# Side-chain replacements in a nanobody against an AlpA family regulator

The target is the AlpA family transcriptional regulator from Simplicispira suum.

Target sequence: MKSHPPEPPSRPITSFPPGALVRTSDICRDPRRGYAGILPIDRSTWHRWVKSGKAPAGRCLAGTSTRVWEIEVVRSLGTMQ

Starting nanobody, numbered sequentially rather than by an antibody scheme: QVQLQESGGGLVQAGGSLRLSCAASRSLSEGFSVNWYRQPPGMQRELVATITYVGITFYADSVKGRFTISRDRARNTVYLQMNSLKPEDTGVYYCNAAAVDDDTDEVLEYWGQGTQVTVSS

Predicted starting complex, target first:
Amino acid sequence: MKSHPPEPPSRPITSFPPGALVRTSDICRDPRRGYAGILPIDRSTWHRWVKSGKAPAGRCLAGTSTRVWEIEVVRSLGTMQ
Amino acid sequence: QVQLQESGGGLVQAGGSLRLSCAASRSLSEGFSVNWYRQPPGMQRELVATITYVGITFYADSVKGRFTISRDRARNTVYLQMNSLKPEDTGVYYCNAAAVDDDTDEVLEYWGQGTQVTVSS
């Protein structure tokens, strides 16, 4: 029965506490999802920063191919000119 | 293909200072970040400090204001200046250099063998 409440949004309400690990989809904006990103950059810009050494390489989350960074690293890059 | 050699560890009294060095056997290419990790006795390895290729630095909260990471490009060496040392800073300190390979998207990384730091009260 779905006569009243809309289904709760499937999106998580995500906070990034100190020490949180984040992935590219958390970091970058994505207009298709309406997501602003931790940084106001797209994925191609992030990959270019990693390749050039503006951002560190990151590491794979154990048991996966998902590359992650510490939130503190990402936030520091947002203040760079 | 790159070898990293840590040095500068040792025994020091609380409140003292040490400077760790991480010398690379050759110049690291564009894109490499250099990291210091430490492993306290009986605990997991933890990130201490990072310097990116372009010179952006990061520190664990537990060492902010006491530790400084720096780089001498002419000597292919990264330093960790450790001041106001505490017994909880005791552990094996490892140097790590990492970059993403342009062609394969694989992480290319190198590790040193570690250097012991012991801080006595």

Nothing here is measured experimentally; all structures and binding effects are computational predictions.

## The three CDR loops

Trial 1 makes the replacement T52S in CDR2, and it ranks lower than the starting nanobody, which remains the parent sequence. Serine keeps the hydroxyl but gives up a methyl group. Neither version can be placed reliably on the target, so the loss cannot be traced to a contact.

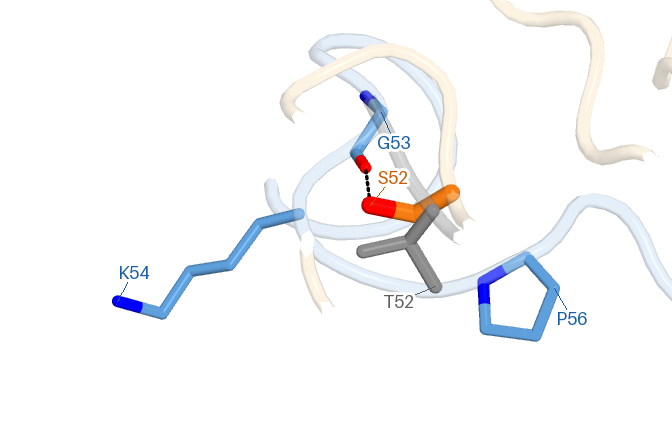
T52S, with the old side chain in gray, the new one in orange and target residues Gly53, Lys54 and Pro56 in blue. Each close-up shows one of several predicted models, with close polar atoms joined by dashes; only those that persist from model to model count as bonds in the text.

Trial 2 tries S33N in CDR1, which underperforms in silico and is dropped. A small hydroxyl side chain becomes a longer amide, but the modelled complex is too uncertain to show what either one meets.

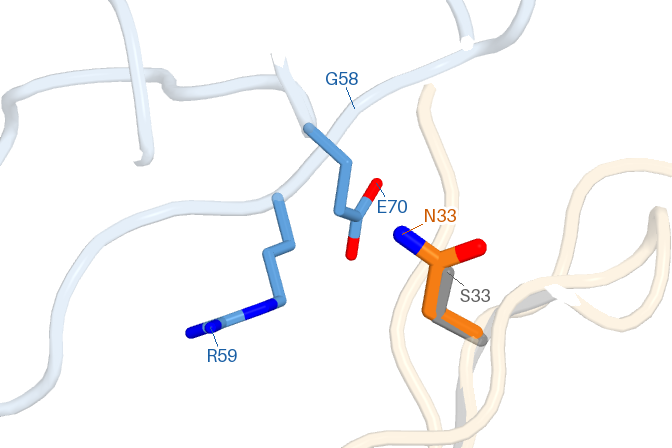
S33N with target Gly58, Arg59 and Glu70, the old binder superimposed on the new pose.

In trial 3, V107P in CDR3 ranks about level with the parent sequence and is not kept. Proline restricts the backbone and removes an amide hydrogen, yet the docking stays unresolved.

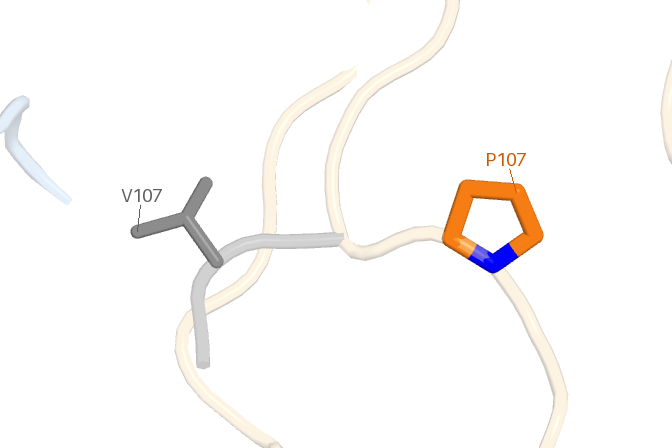
V107P, with the old binder overlaid on the new pose and no target residue near enough to draw.

Trial 4, V54L in CDR2, is computed to be roughly neutral, so valine stays. Lengthening this hydrophobic side chain by one carbon still yields no dependable binding geometry.

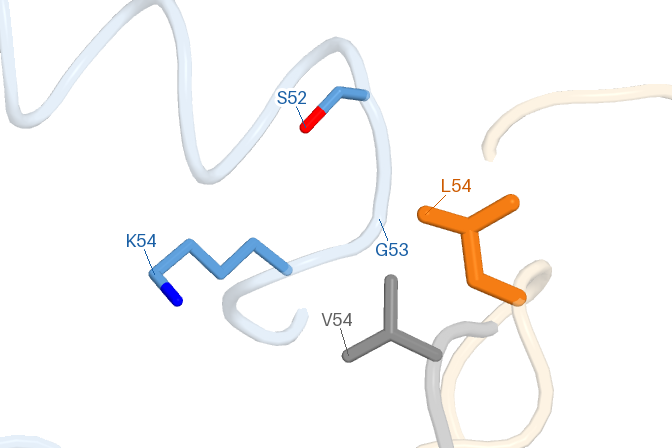
V54L with target Ser52, Gly53 and Lys54.

Trial 5 puts G31F into CDR1 and is computed to be unfavorable. Trading glycine for a large ring could cost the loop useful flexibility, although there are no trustworthy contacts to check that against. Glycine is retained.

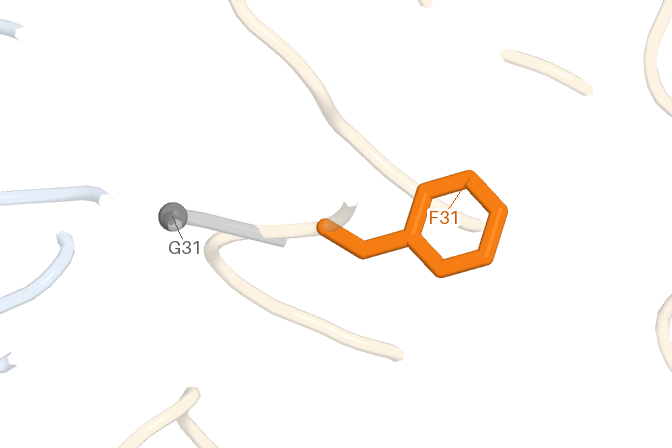
G31F, with the old binder superimposed on the new pose and no target residue within drawing range.

Trial 6 combines S33R, V54I and D102K, and the set ranks lower and is discarded. It adds two long cationic side chains, removes an acid and enlarges a hydrophobic residue. With the binder's placement unsettled, no one replacement can be blamed.

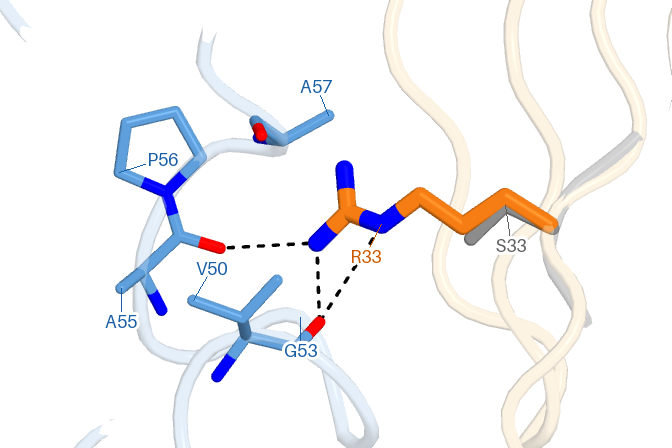
S33R with target Val50, Gly53, Ala55, Pro56 and Ala57, the old binder overlaid on the new pose.

Trial 7 pairs S33M with D102A and underperforms in silico, leaving the parent sequence unchanged. Both new side chains are uncharged, so added positive charge is not required for a loss at these positions. Again the docking is too doubtful to interpret.

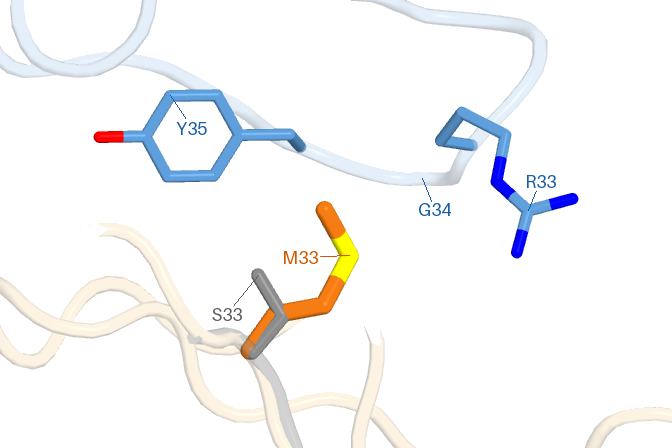
S33M with target Arg33, Gly34 and Tyr35, the old binder superimposed on the new pose.

With A98Y in CDR3, trial 8 ranks lower, and alanine stays. A phenol ring needs much more room than a methyl group, so crowding is possible, but no reliable complex confirms it.

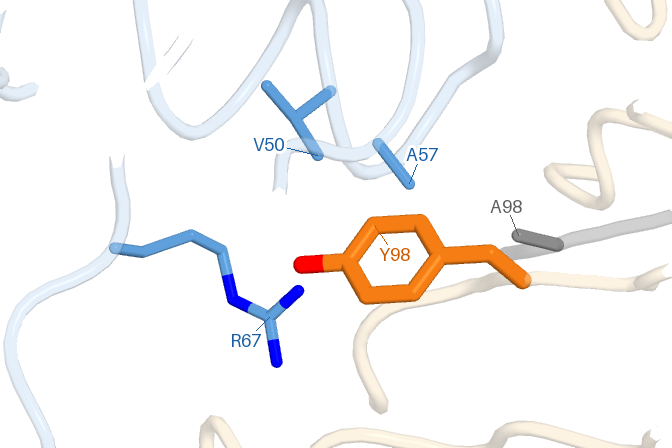
A98Y with target Val50, Ala57 and Arg67.

Trial 9 brings S33F together with Y53N, a pair that is computed to be unfavorable and is set aside. CDR1 gains an aromatic ring while CDR2 loses one. The binder still has no well-defined orientation, so contacts cannot explain the result.

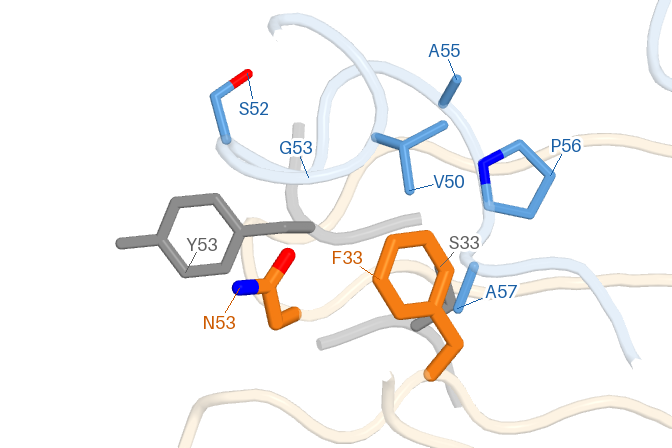
S33F and Y53N with target Val50, Ser52, Gly53, Ala55, Pro56 and Ala57.

Trial 10 pairs S33T with V34I and outperforms the parent sequence in silico. The binder now has a credible position on the target. Its Thr33 rests against target Pro56 and hydrogen bonds to the backbone of target Ala57, while its Ile34 makes no consistent contact.

Threonine offers a hydroxyl for the backbone and a methyl for the proline ring in one compact side chain. That may explain why it suits a site where serine offers less surface and where variants carrying the larger Asn, Arg, Met or Phe rank lower. However, Ile34 could be supporting the loop from within, so the credit belongs to the pair. Both are carried forward.

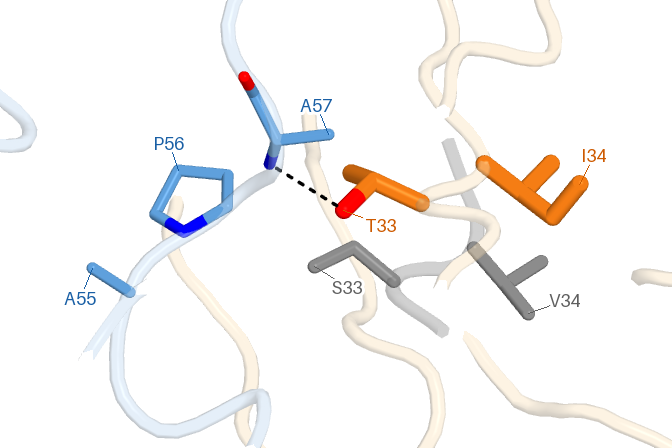
S33T and V34I with target Ala55, Pro56 and Ala57.

## CDR2 beside target Lys54

Trial 11 introduces I56N and ranks higher. The binder's Ile56 lies against target Lys54, whereas Asn56 forms a hydrogen bond to that residue's backbone. The likely lesson is that an accessible peptide group in a target loop is better served by a polar partner than by hydrocarbon. Asn56 joins the parent sequence.

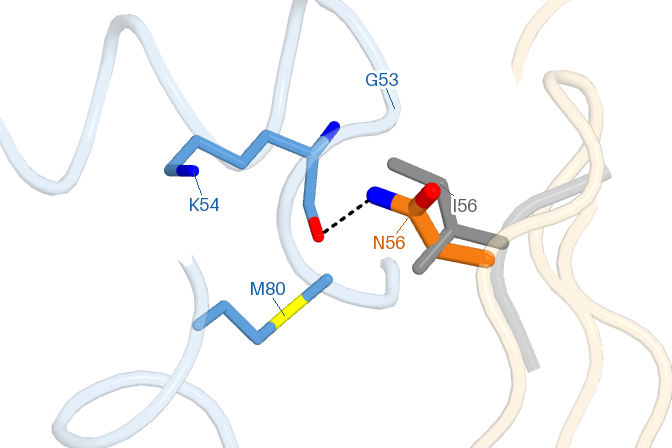
I56N with target Gly53, Lys54 and Met80.

## Around target Pro56 to Cys60

Trial 12 tests V100A in CDR3, with essentially no change in rank. The binder's Val100 sits against target Ala57 and Arg67, while Ala100 only grazes Ala57. Elsewhere, binder Asn56 gains a hydrogen bond to the backbone of target Gly53, and binder Asp102 gains a salt bridge with target Lys51. These may offset the lost packing, or that packing may be worth little. The parent sequence keeps valine.

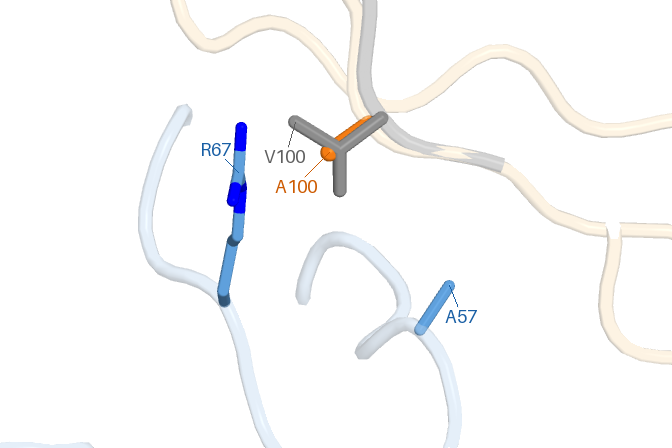
V100A with target Ala57 and Arg67.

Trial 13 combines G31F, F58R and A98H, and it ranks far lower. In the parent sequence, Phe58 nestles among target Pro56, Val73, Ser76, Leu77 and Met80. Binder Gly31 only skims target Ala57, and binder Ala98 skims Ala57 and Gly58. The variant can no longer be docked with confidence and is rejected.

Putting charged arginine on a largely hydrophobic patch is a plausible cause. Still, G31F is already unfavorable alone, as is another ring at position 98, so all three replacements may contribute.

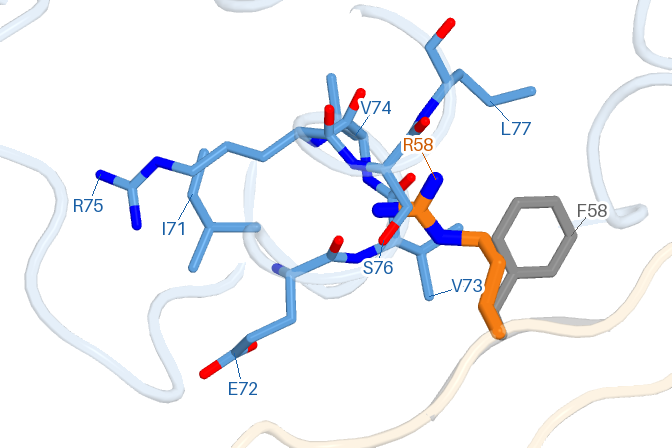
F58R with target residues Ile71 through Leu77, the variant superimposed on the earlier design's pose.

Trial 14 combines A98S, A99R and V100A, and the set is computed to be favorable. Where binder Ala98 makes only glancing contact, Ser98 hydrogen bonds to the backbone of target Gly58. Binder Arg99 brushes target Ala57, as the alanine before it does, and also just reaches Arg67. Binder Ala100 exchanges valine's packing for faint contacts with target Val50, Ala57 and Arg67.

The new hydrogen bond is the most tempting explanation, since glycine leaves its backbone open to a small polar neighbor and V100A alone is neutral. Ser98 is never tested by itself, though, so this remains an inference. All three replacements enter the parent sequence.

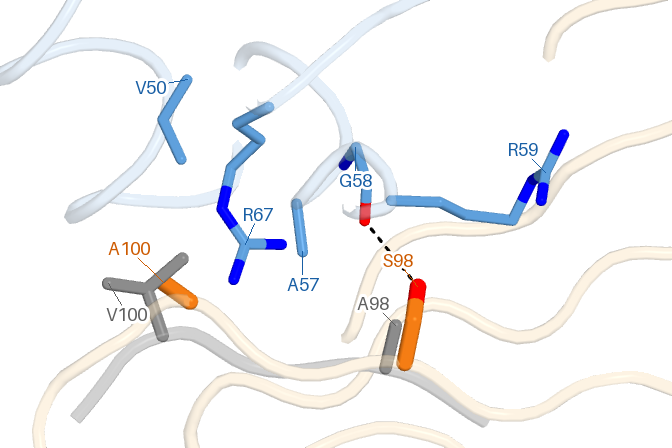
V100A and A98S with target Val50, Ala57, Gly58, Arg59 and Arg67.

In trial 15, N96F at the base of CDR3 outperforms the parent sequence in silico and is kept. Binder Asn96 hardly reaches target Arg59, but Phe96 makes solid contact with it. Arginine has a hydrocarbon stem and a flat guanidinium group, both good partners for an aromatic ring, which probably accounts for some of the gain. Binder Glu109 also picks up a hydrogen bond to the backbone of target Cys60, suggesting that CDR3 settles better as a whole.

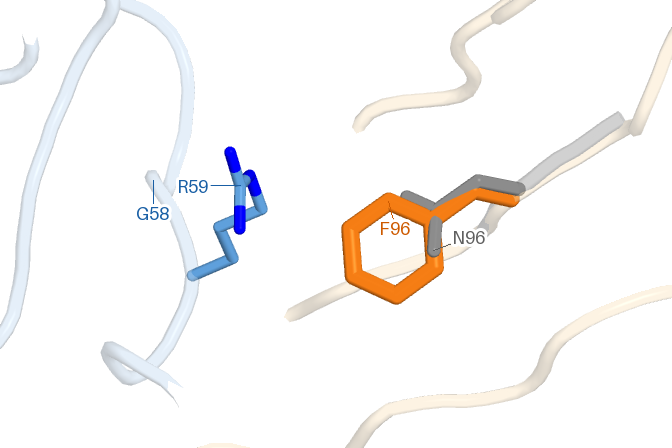
N96F with target Gly58 and Arg59.

## CDR2 and the target helices

Trial 16 makes F58V, S98D and D105R, which together are computed to be strongly unfavorable and are not retained. In the parent sequence, Phe58 covers target Pro56, Val73, Ser76 and Leu77, Ser98 bonds to the backbone of target Gly58, and Asp105 has no lasting contact. The variant loses any well-defined placement.

Valine is hydrophobic but may be too short to span the patch. Aspartate brings a charge close to the target backbone and cannot donate a hydrogen bond as serine can. Either could be damaging, and an indirect effect of the charge reversal at binder position 105 cannot be excluded.

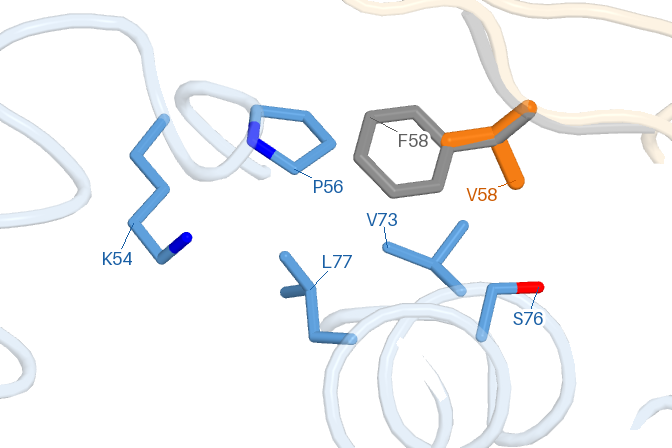
F58V with target Lys54, Pro56, Val73, Ser76 and Leu77, the variant overlaid on the earlier design's pose.

Trial 17 pairs Y53F with L108K and ranks about the same, so the parent sequence stands. Binder Tyr53 hydrogen bonds to the backbone of target Lys51 and Ser52 while leaning on Ser52 and Gly53. Phe53 loses those bonds but lies against all three residues. Neither leucine nor lysine at binder position 108 steadily engages the target, and binder Asp102 gains a salt bridge with target Lys51. The tyrosine hydroxyl thus seems dispensable here, perhaps because the new contacts compensate.

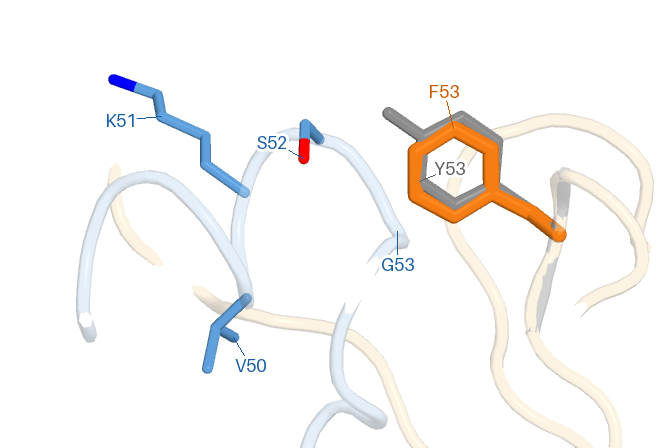
Y53F with target Val50, Lys51, Ser52 and Gly53.

## The whole interface

The best design is the one from trial 15. It carries S33T, V34I, I56N, N96F, A98S, A99R and V100A, ranks far higher than the start and has a confidently predicted interface.

Final sequence: QVQLQESGGGLVQAGGSLRLSCAASRSLSEGFTINWYRQPPGMQRELVATITYVGNTFYADSVKGRFTISRDRARNTVYLQMNSLKPEDTGVYYCFASRADDDTDEVLEYWGQGTQVTVSS

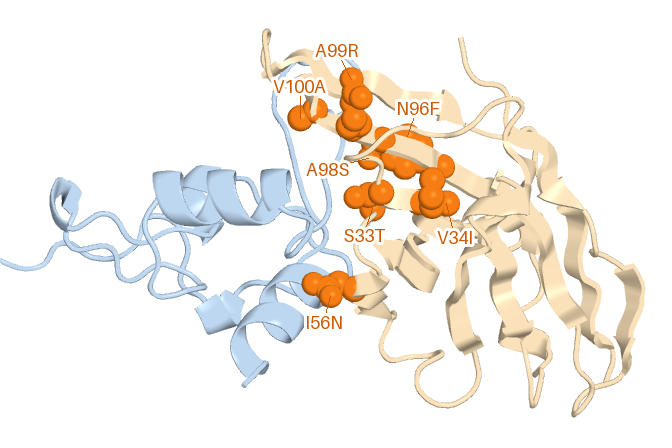
The final complex, with the target in pale blue, the binder in pale orange and side chains that differ from the start as orange spheres.

The predictions favor a binder that follows the target's backbone from Lys51 to Cys60 with hydrogen bonds, many from compact polar residues. Binder Thr33 pairs with target Ala57, Asn56 with Lys54 and Ser98 with Gly58. The binder's original Thr52, Tyr53 and Glu109 extend this network, although phenylalanine appears tolerable at position 53.

Around those bonds, the models favor aromatic packing, with binder Phe96 on target Arg59 and binder Phe58 across target Pro56, Val73, Ser76 and Leu77. The nanobody framework also takes part, as its Tyr37 hydrogen bonds to target Arg59 and Glu70 and its Leu47 contacts Glu70.

The predictions disfavor side chains larger than threonine at binder position 33, phenylalanine at 31, serine at 52, rings or an acid at 98, and arginine or valine in place of Phe58. Several of these cautions, including both at position 58, rest on combined replacements. A salt bridge to target Lys51 appears twice without improving the rank, so the better-supported recipe is small polar side chains facing the target's loop backbone, with aromatic rings on Arg59 and the hydrophobic helix patch.